The target is a DUF86 domain-containing protein from Pseudomonadota.

Target sequence: MSKELTILLRNYAACAQRIAKLAYSLNKNLALFPLTVESAKHLTDEQEESIDALILRYSQSVAMMQDHLFRGIAYVEQEDVSDKSNRDKTLLMEKLGAIRSADEFGTAAILRNKFSHHYPEEADVRIERLNLVIQEAEFVMDAFQDITSFLKRRAYFD

Starting binder, a nanobody numbered sequentially along its chain: QWQLVESGGGLVQAGGSLRLSCTASGFTFSRYVMGWYRQTAGNEREWVAFIGPLGRTRYADSVEGRFTISRDNAKNTVYLQMNSLKPEDTAVYYCAARRPGGNRDEDYDYWGQGTPVTVSS

Here is the predicted structure of the unmutated complex.
Amino acid sequence: MSKELTILLRNYAACAQRIAKLAYSLNKNLALFPLTVESAKHLTDEQEESIDALILRYSQSVAMMQDHLFRGIAYVEQEDVSDKSNRDKTLLMEKLGAIRSADEFGTAAILRNKFSHHYPEEADVRIERLNLVIQEAEFVMDAFQDITSFLKRRAYFD
Amino acid sequence: QWQLVESGGGLVQAGGSLRLSCTASGFTFSRYVMGWYRQTAGNEREWVAFIGPLGRTRYADSVEGRFTISRDNAKNTVYLQMNSLKPEDTAVYYCAARRPGGNRDEDYDYWGQGTPVTVSS
């Protein structure tokens, strides 16, 4: 087993653990969604903390896939991505068949970035973004399974 | 205790349409990703489409543009509207349910018995 493949499989395992935590938070919070401006006013502190964990785990999962998993896949596929943007790495993953759509993954990454801003925003915009996290979390988990299928097709699992 | 019951299968000519239904009981339908699979004799089950708890959909390339998955949480029912049917769509169609983040291939919690669809030329 090559050093490149060892690193990829380690990154895959770490990402799988992040995805499992995301799935837990998603399932825990589903009953609250879809949120409205009215129902959001009645969220308890515990429920708000649980939603914050969902957002964090969503952000961590997207970051782990882009920063470690895509890079590891490129490495075993003998593609140099050391100078490439996240967008270029995502396009490479689509070209390789590791993910279905770079545009769809890009949408998930854009949503992640919107939760990084400290700028105040209107309540209805914030609620809309929260409702989108549920759908994009499902997509991120699905995209991870597309990568799992790709690694199987390439016989990268021992 | 739990149940998934498919209906709406049958015989149809190529170019025709069918609407499959799958009614669930015994679990909290609104929290599940619902999916349709199909199987021809001697082959493995093939994924067709799924719909998430809040309505995110995804389709296999072979059916995209022709099939539409939808759900009615009030009726605990998922639908597959199949248009422009081809002989290649002939199969037994299965309804399945999994939690978000479950393995699409192995971690479905519930499966229906299947409903046969035959598309004649």
């Amino acid at each position: 087993m090559s050093k490149e493949l060892t690193i990829l499989l380690r990154n895959y395992a770490a990402c799988a653990q992040r995805i499992a935590k995301l799935a837990y938070s998603l399932n825990k919070n589903l009953a609250l969604f879809p949120l409205t401006v009215e129902s959001a006013k009645h969220l308890t502190d515990e429920q708000e903390e649980s939603i914050d964990a969902l957002i964090l785990r969503y952000s961590q999962s997207v970051a782990m896939m882009q920063d470690h998993l895509f890079r590891g896949i490129a490495y075993v596929e003998q593609e140099d991505v050391s100078d490439k943007s996240n967008r270029d790495k995502t396009l490479l993953m689509e070209k390789l068949g590791a993910i279905r759509s770079a545009d769809e993954f890009g949408t998930a990454a854009i949503l992640r970035n919107k939760f990084s801003h400290h700028y105040p925003e209107e309540a209805d915009v914030r609620i809309e973004r929260l409702n989108l996290v549920i759908q994009e979390a499902e997509f991120v988990m699905d995209a991870f399974q597309d990568i799992t299928s790709f690694l199987k097709r390439r016989a990268y699992f021992d | 205790q739990w149940q998934l019951v498919e209906s709406g299968g049958g015989l149809v000519q190529a170019g025709g349409s069918l609407r499959l239904s799958c009614t669930a009981s015994g679990f909290t339908f609104s929290r599940y990703v619902m999916g349709w699979y199909r199987q021809t004799a001697g082959n493995e089950r093939e994924w067709v489409a799924f719909i998430g708890p809040l309505g995110r959909t995804r389709y296999a390339d072979s059916v995209e543009g022709r099939f539409t998955i939808s759900r009615d949480n009030a009726k605990n029912t998922v639908y597959l509207q199949m248009n422009s049917l081809k002989p290649e769509d002939t199969a037994v169609y299965y309804c399945a349910a999994r939690r978000p983040g479950g393995n699409r291939d192995e971690d479905y919690d519930y499966w229906g018995q299947g409903t046969p669809v035959t598309v004649s030329s």

Every structure and effect reported here comes from computational prediction, not measurement.

## Round 1

True or false: P100→I with D109→L, both in CDR3, is predicted to make the nanobody a weaker binder.

Result: True, so the starting design remains the parent. Binder P100 rests against target L26 and L30 and makes a backbone hydrogen bond to target N27, while binder D109 has no steady contact. The variant cannot be placed reliably, but losing the proline is the likelier cause.

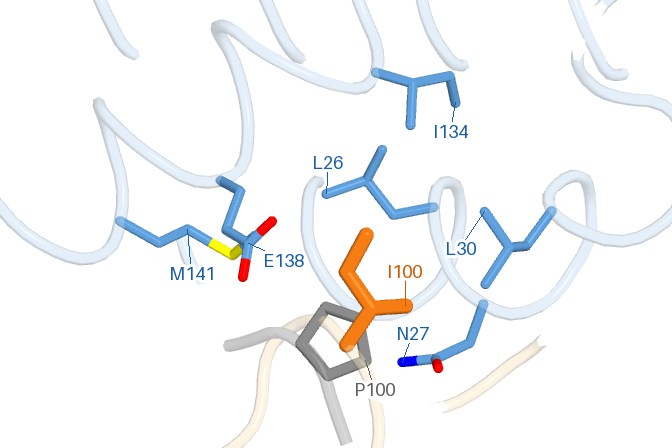
P100→I near target L26, N27 and L30, with the old side chain gray, the new one orange and target residues blue. The close-ups each come from a single predicted structure, whose polar contacts are dashed; only those that persist from model to model count as bonds in the text.

## Round 2

Categorise R31→L in CDR1 with L54→F in CDR2: is the pair predicted to be affinity-enhancing, affinity-reducing or affinity-neutral?

Result: Strongly affinity-enhancing in the prediction, and this becomes the parent. Binder R31 only grazes target L30 and A31, whereas leucine settles against both. Binder F54 keeps the old leucine's contacts with target F33 and I134 and adds L30, P34 and Q135. Better coverage of this largely nonpolar patch probably outweighs a lost backbone hydrogen bond from binder Y59 to target R100, though neither swap can be credited alone.

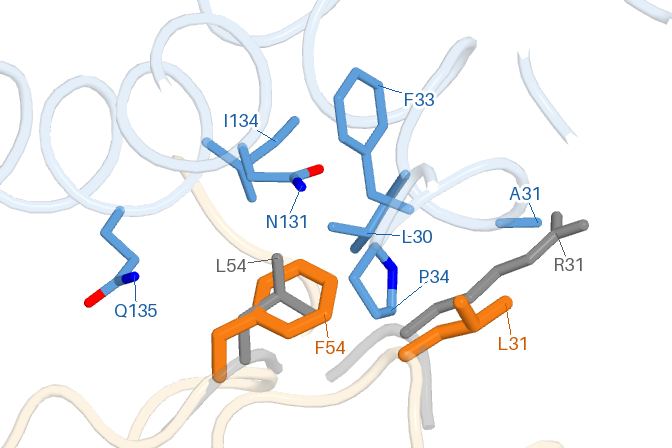
R31→L and L54→F near target L30, A31, F33, P34 and I134.

## Round 3

Is the variant with G102→S and R104→P, both in CDR3, predicted to be the better binder?

Result: No, it is predicted worse, and the parent stays. Neither glycine nor serine at binder position 102 holds a steady contact here. Proline keeps binder R104's contact with target Q145 but cannot form its salt bridges to target D142 and D146, a plausible reason for the decline. Binder R58 also stops packing against target D142.

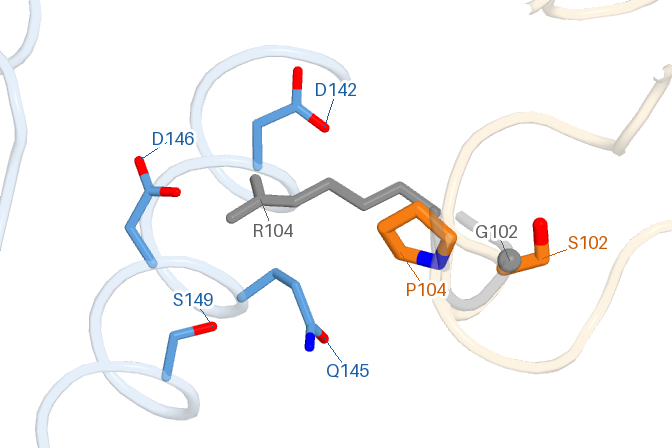
G102→S and R104→P near target D142, Q145 and D146.

## Round 4

Following R56→F in CDR2 and R99→Q in CDR3, how does predicted binding compare with the parent's?

Result: It is computed to be far worse, and both swaps are dropped. In the parent, binder R56 lies against target F139, and binder R99 packs against and hydrogen-bonds to target N27, including its backbone. The shorter glutamine may not reproduce those bonds, but the variant has no dependable pose to confirm this.

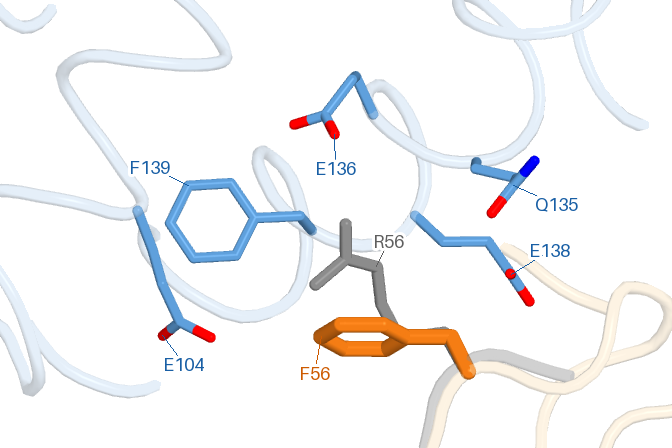
R56→F, overlaid on the parent's pose, near target Q135, E138 and F139.

## Round 5

Does L31→W in CDR1 with R58→E in CDR2 strengthen predicted binding?

Result: No, predicted binding gets far weaker, and the parent stays. Binder R58 forms salt bridges with target D142 and D146, which would probably repel glutamate. Tryptophan may also be too bulky where binder L31 meets target L30 and A31. The variant's own contacts are uncertain.

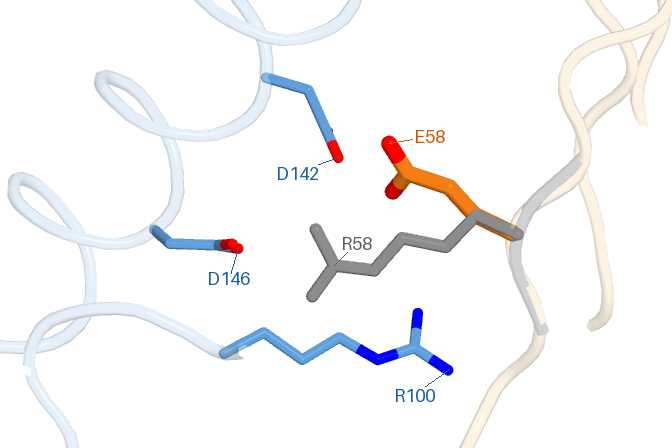
R58→E, overlaid on the parent's pose, near target R100, D142 and D146.

## Round 6

Would the variant with L31→Y and R58→E be expected to bind more weakly than the parent, or more strongly?

Result: More weakly, by prediction, so it is set aside. Tyrosine keeps the contacts with target L30 and A31. Binder E58 gains a salt bridge to target R100, but gives up arginine's two and sits near the like charges of target E104 and D142. Binder E64 and R104 each lose a salt bridge too, and new packing by binder W47 and R56 apparently does not compensate. Only position 31 differs from round 5, so the milder drop suggests that tyrosine fits better than tryptophan.

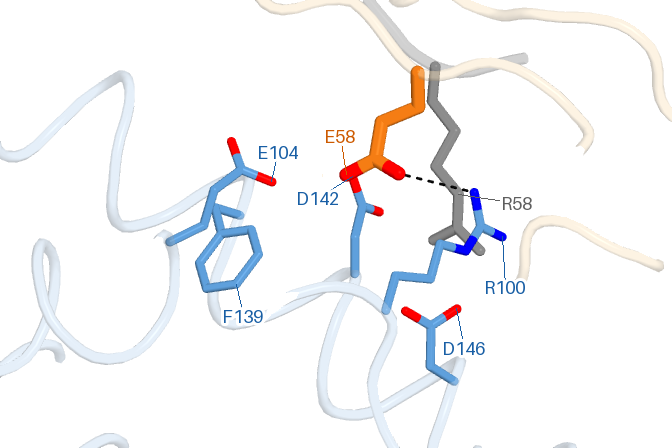
R58→E near target R100, E104, D142 and D146.

## Round 7

True or false: R56→N in CDR2 with P100→I in CDR3 weakens predicted binding.

Result: True, predicted binding falls sharply, and the parent stays. Binder N56 still touches target F139 and adds packing and a hydrogen bond at target Q135. Binder I100 keeps proline's contacts and also reaches target M141. These contacts do not explain the loss; arginine's charge or proline's rigidity may matter.

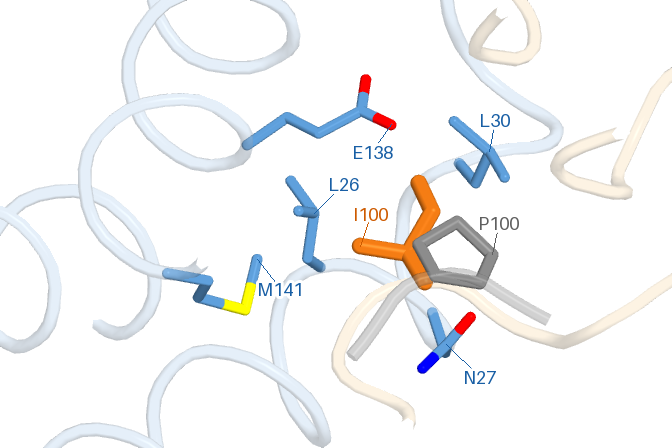
P100→I near target L26, N27, L30 and M141.

## Round 8

Categorise the predicted effect of R56→K in CDR2 with G101→N in CDR3: affinity-enhancing, affinity-reducing or affinity-neutral?

Result: Strongly affinity-reducing as modelled, and neither swap is kept. No reliable pose emerges. Lysine preserves the charge of binder R56 but lacks its flat guanidinium group, which may suit target F139. Binder G101 only brushes target A23 and M141, yet the loop may need its small size or backbone freedom.

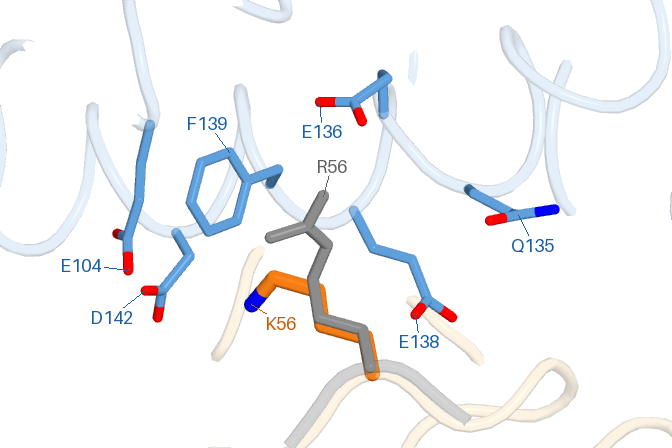
R56→K near target E138, F139 and D142.

## Round 9

Is the variant with R99→S and N103→S, both in CDR3, predicted to bind better?

Result: No, it is predicted far worse, and the parent stays. Binder N103 makes only glancing contact with target Q145, so suspicion falls on position 99, where serine is probably too short to replace arginine's bonds to target N27. The variant's placement is too uncertain to check this.

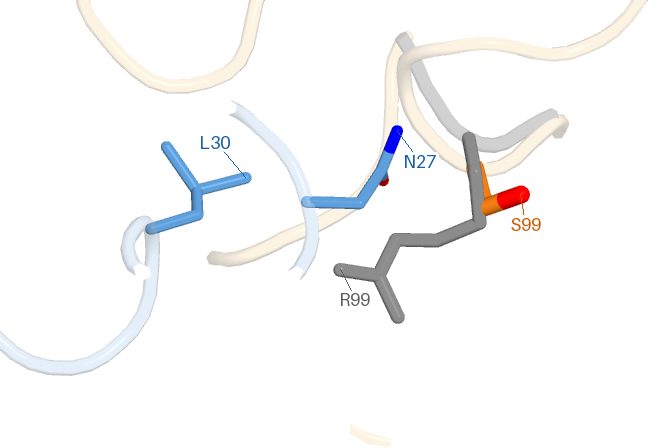
R99→S, overlaid on the parent's pose, near target N27 and L30.

## Round 10

Following R56→L in CDR2 and P100→R in CDR3, how does the binder compare with the parent?

Result: It is expected to bind far worse and is discarded. Leucine removes the charge from binder position 56, beside target F139. Arginine puts a long, charged chain where binder P100 meets the nonpolar target L26 and L30. Either could hurt, and no trustworthy pose separates them.

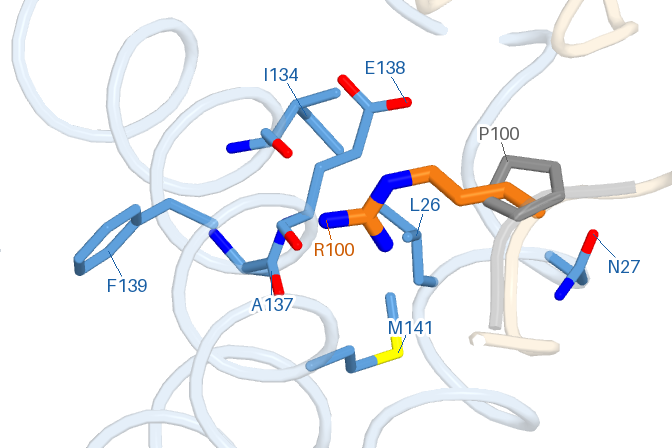
P100→R, overlaid on the parent's pose, near target L26, N27, E138 and M141.

## Round 11

Does F54→R in CDR2 with P100→T in CDR3 strengthen modelled binding?

Result: No, modelled binding gets much weaker, and the parent stays. Binder F54 and P100 both cover nonpolar surface, including target L26, L30, F33 and I134. Charged or polar replacements probably suit that surface poorly, although their contacts cannot be established.

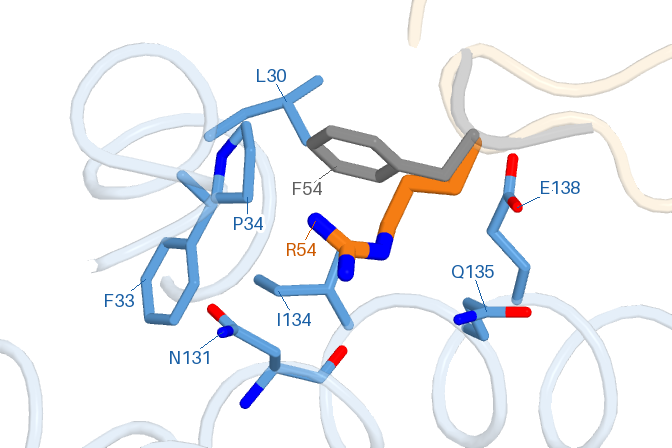
F54→R, overlaid on the parent's pose, near target L30, F33, P34 and I134.

## Round 12

Would F54→L in CDR2 with R99→V in CDR3 give weaker or stronger predicted binding?

Result: Far weaker, by prediction, so the pair is dropped. Leucine restores the starting residue beside target F33 and I134, while valine's side chain cannot make binder R99's hydrogen bonds to target N27. That loss is a plausible cause, but the variant yields no convincing pose.

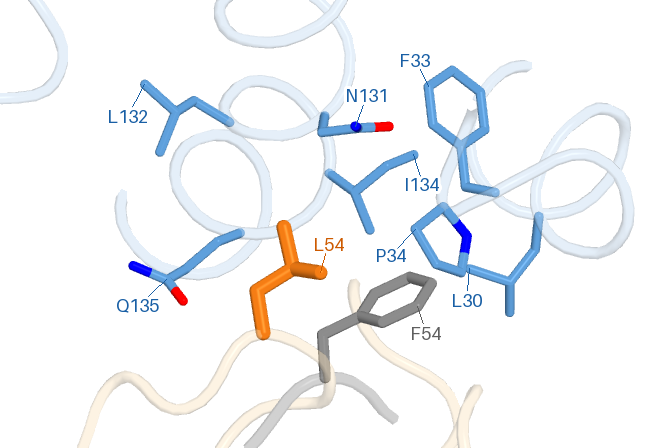
F54→L near target F33, P34, I134 and Q135.

## Round 13

True or false: G52→V in CDR2 with R99→Y in CDR3 is predicted to make a weaker binder.

Result: True, by a wide predicted margin, and the parent stays. Binder G52 skims target E138, so valine may crowd that spot. Tyrosine can hydrogen-bond, but its rigid ring may not meet target N27 as binder R99 does. Neither idea can be checked without a reliable pose.

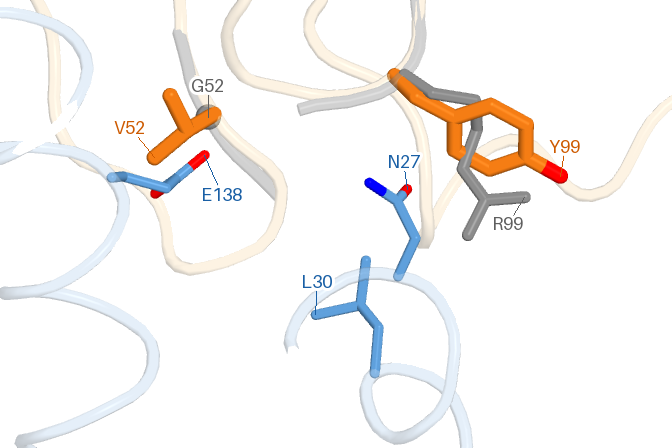
G52→V and R99→Y, overlaid on the parent's pose, near target N27, L30 and E138.

## Round 14

Categorise F54→L in CDR2 with G102→T in CDR3: is predicted affinity enhanced, reduced or unchanged?

Result: Predicted affinity is enhanced, and this becomes the parent. Binder L54 keeps contact with target F33, I134 and Q135 while giving up L30 and P34. Binder T102 makes a backbone hydrogen bond to target Q145, where the parent's glycine has no steady contact, and binder R56 gains packing against target E138. Threonine may steady the loop, though its share is not isolated. Leucine's acceptability here also points to R99→V as the main problem in round 12.

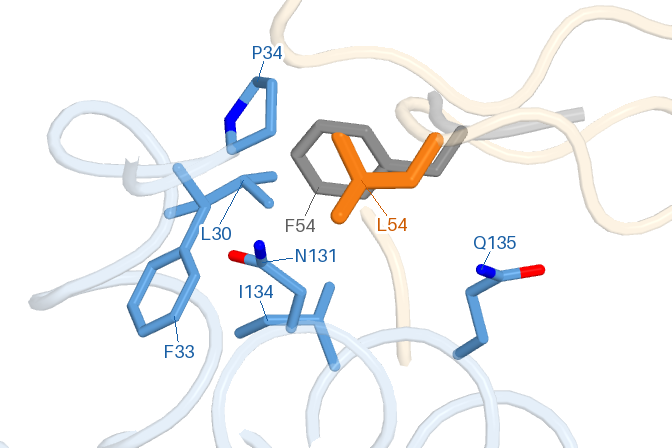
F54→L near target L30, F33, I134 and Q135.

## Round 15

Is the variant with R99→S and R104→H, both in CDR3, predicted to be the better binder?

Result: No, it is predicted far worse, and the parent stays. Binder R99 hydrogen-bonds to target N27, while binder R104 pairs with target D142 and D146 and contacts Q145. The variant's pose is unresolved, but short serine and mostly neutral histidine seem unlikely to fill those roles.

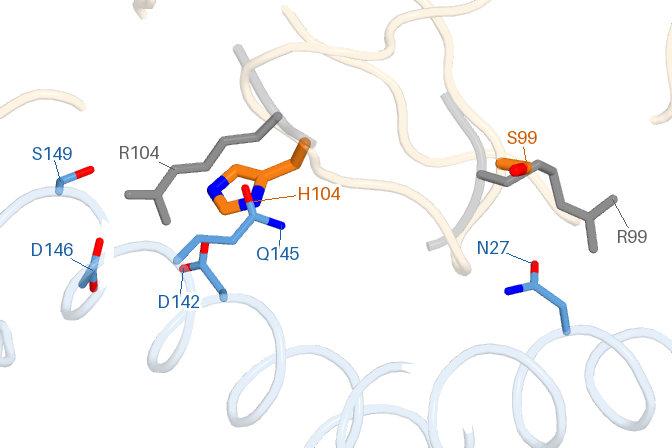
R99→S and R104→H, overlaid on the parent's pose, near target N27, D142, Q145 and D146.

## Round 16

Following V33→D in CDR1 and G101→I in CDR3, how does expected binding compare with the parent's?

Result: Expected binding is far worse, and both swaps are dropped. Binder V33 has no steady target contact, binder G101 lightly touches target A23, M141 and Q145, and the variant cannot be positioned with confidence. Lost contacts therefore explain little. Isoleucine may crowd the interface, or aspartate may disturb the binder's own packing.

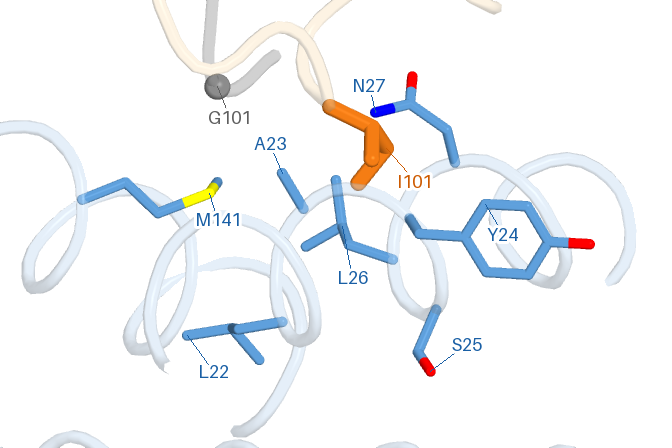
G101→I, overlaid on the parent's pose, near target A23, L26, N27 and M141.

## Round 17

Does L31→K in CDR1 with R99→E in CDR3 strengthen predicted binding?

Result: No, predicted binding gets far weaker, and the parent stays. Binder K31 only grazes target L30, losing leucine's packing against L30 and A31. Binder E99 loses arginine's hold on target N27 and finds no steady partner. Binder R56 also shifts its salt bridge from target D142 to E136. Both swaps appear to loosen the grip on the same target helix.

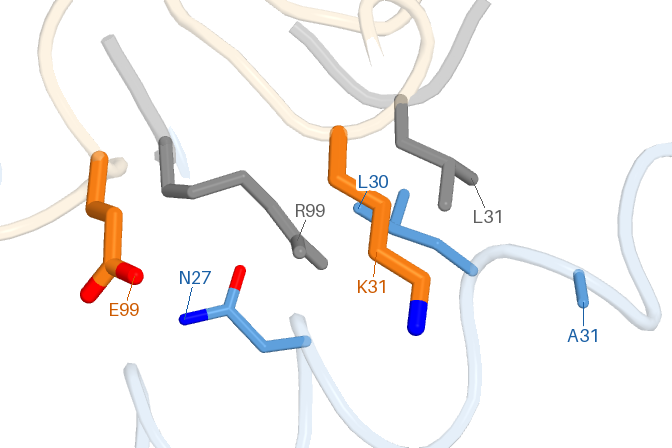
L31→K and R99→E near target N27, L30 and A31.

## Round 18

Would R56→N in CDR2 with P100→N in CDR3 be expected to weaken or strengthen binding?

Result: The pair is predicted to weaken it greatly, and the parent stays. Binder R56 now lies against target E138, F139 and D142, with a salt bridge to D142 that neutral asparagine cannot make. Replacing binder P100 removes a rigid, nonpolar ring from target L26 and L30. Both losses may contribute, though the variant's pose is uncertain.

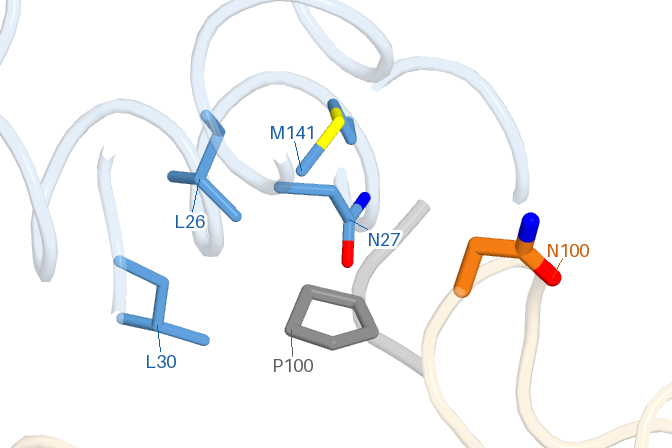
P100→N, overlaid on the parent's pose, near target L26, N27 and L30.

## The best design

The best design comes from round 14: QWQLVESGGGLVQAGGSLRLSCTASGFTFSLYVMGWYRQTAGNEREWVAFIGPLGRTRYADSVEGRFTISRDNAKNTVYLQMNSLKPEDTAVYYCAARRPGTNRDEDYDYWGQGTPVTVSS

It differs from the start by R31→L and G102→T and is predicted to bind far better, with a confidently modelled interface. Binder position 54 is back to leucine, so the gain does not require phenylalanine.

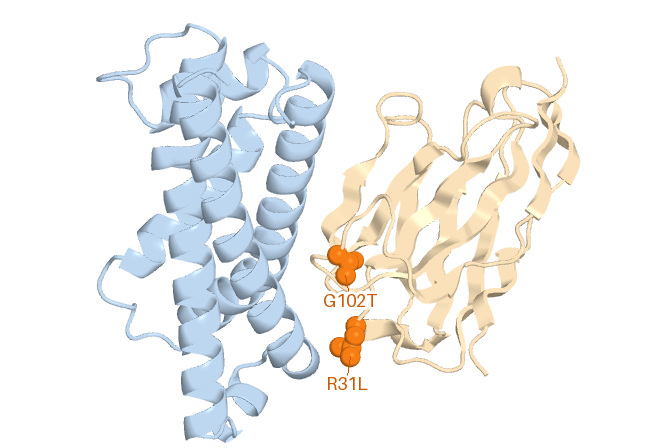
The whole final complex, with the target pale blue, the binder pale orange and side chains that differ from the start as orange spheres.

## What this target wants

The predictions favor nonpolar side chains over the target's hydrophobic patch: leucine at binder position 31 against target L30 and A31, leucine or phenylalanine at 54 against target F33 and I134, and prolines at 53 and 100 against target L30.

They also favor arginines at binder positions 56, 58 and 104, facing the acidic surface around target D142 and D146, with binder E64 pairing with target R100. Binder R99 supplies a hydrogen bond to target N27, and binder T102 a backbone hydrogen bond to target Q145.

They disfavor removing or reversing those positive charges, putting charge at binder position 31 or 54, replacing binder P100, and enlarging binder G52 or G101. Because the swaps come in pairs, these warnings are firmest for binder R56, R99 and P100, where several different replacements all accompany weaker predicted binding.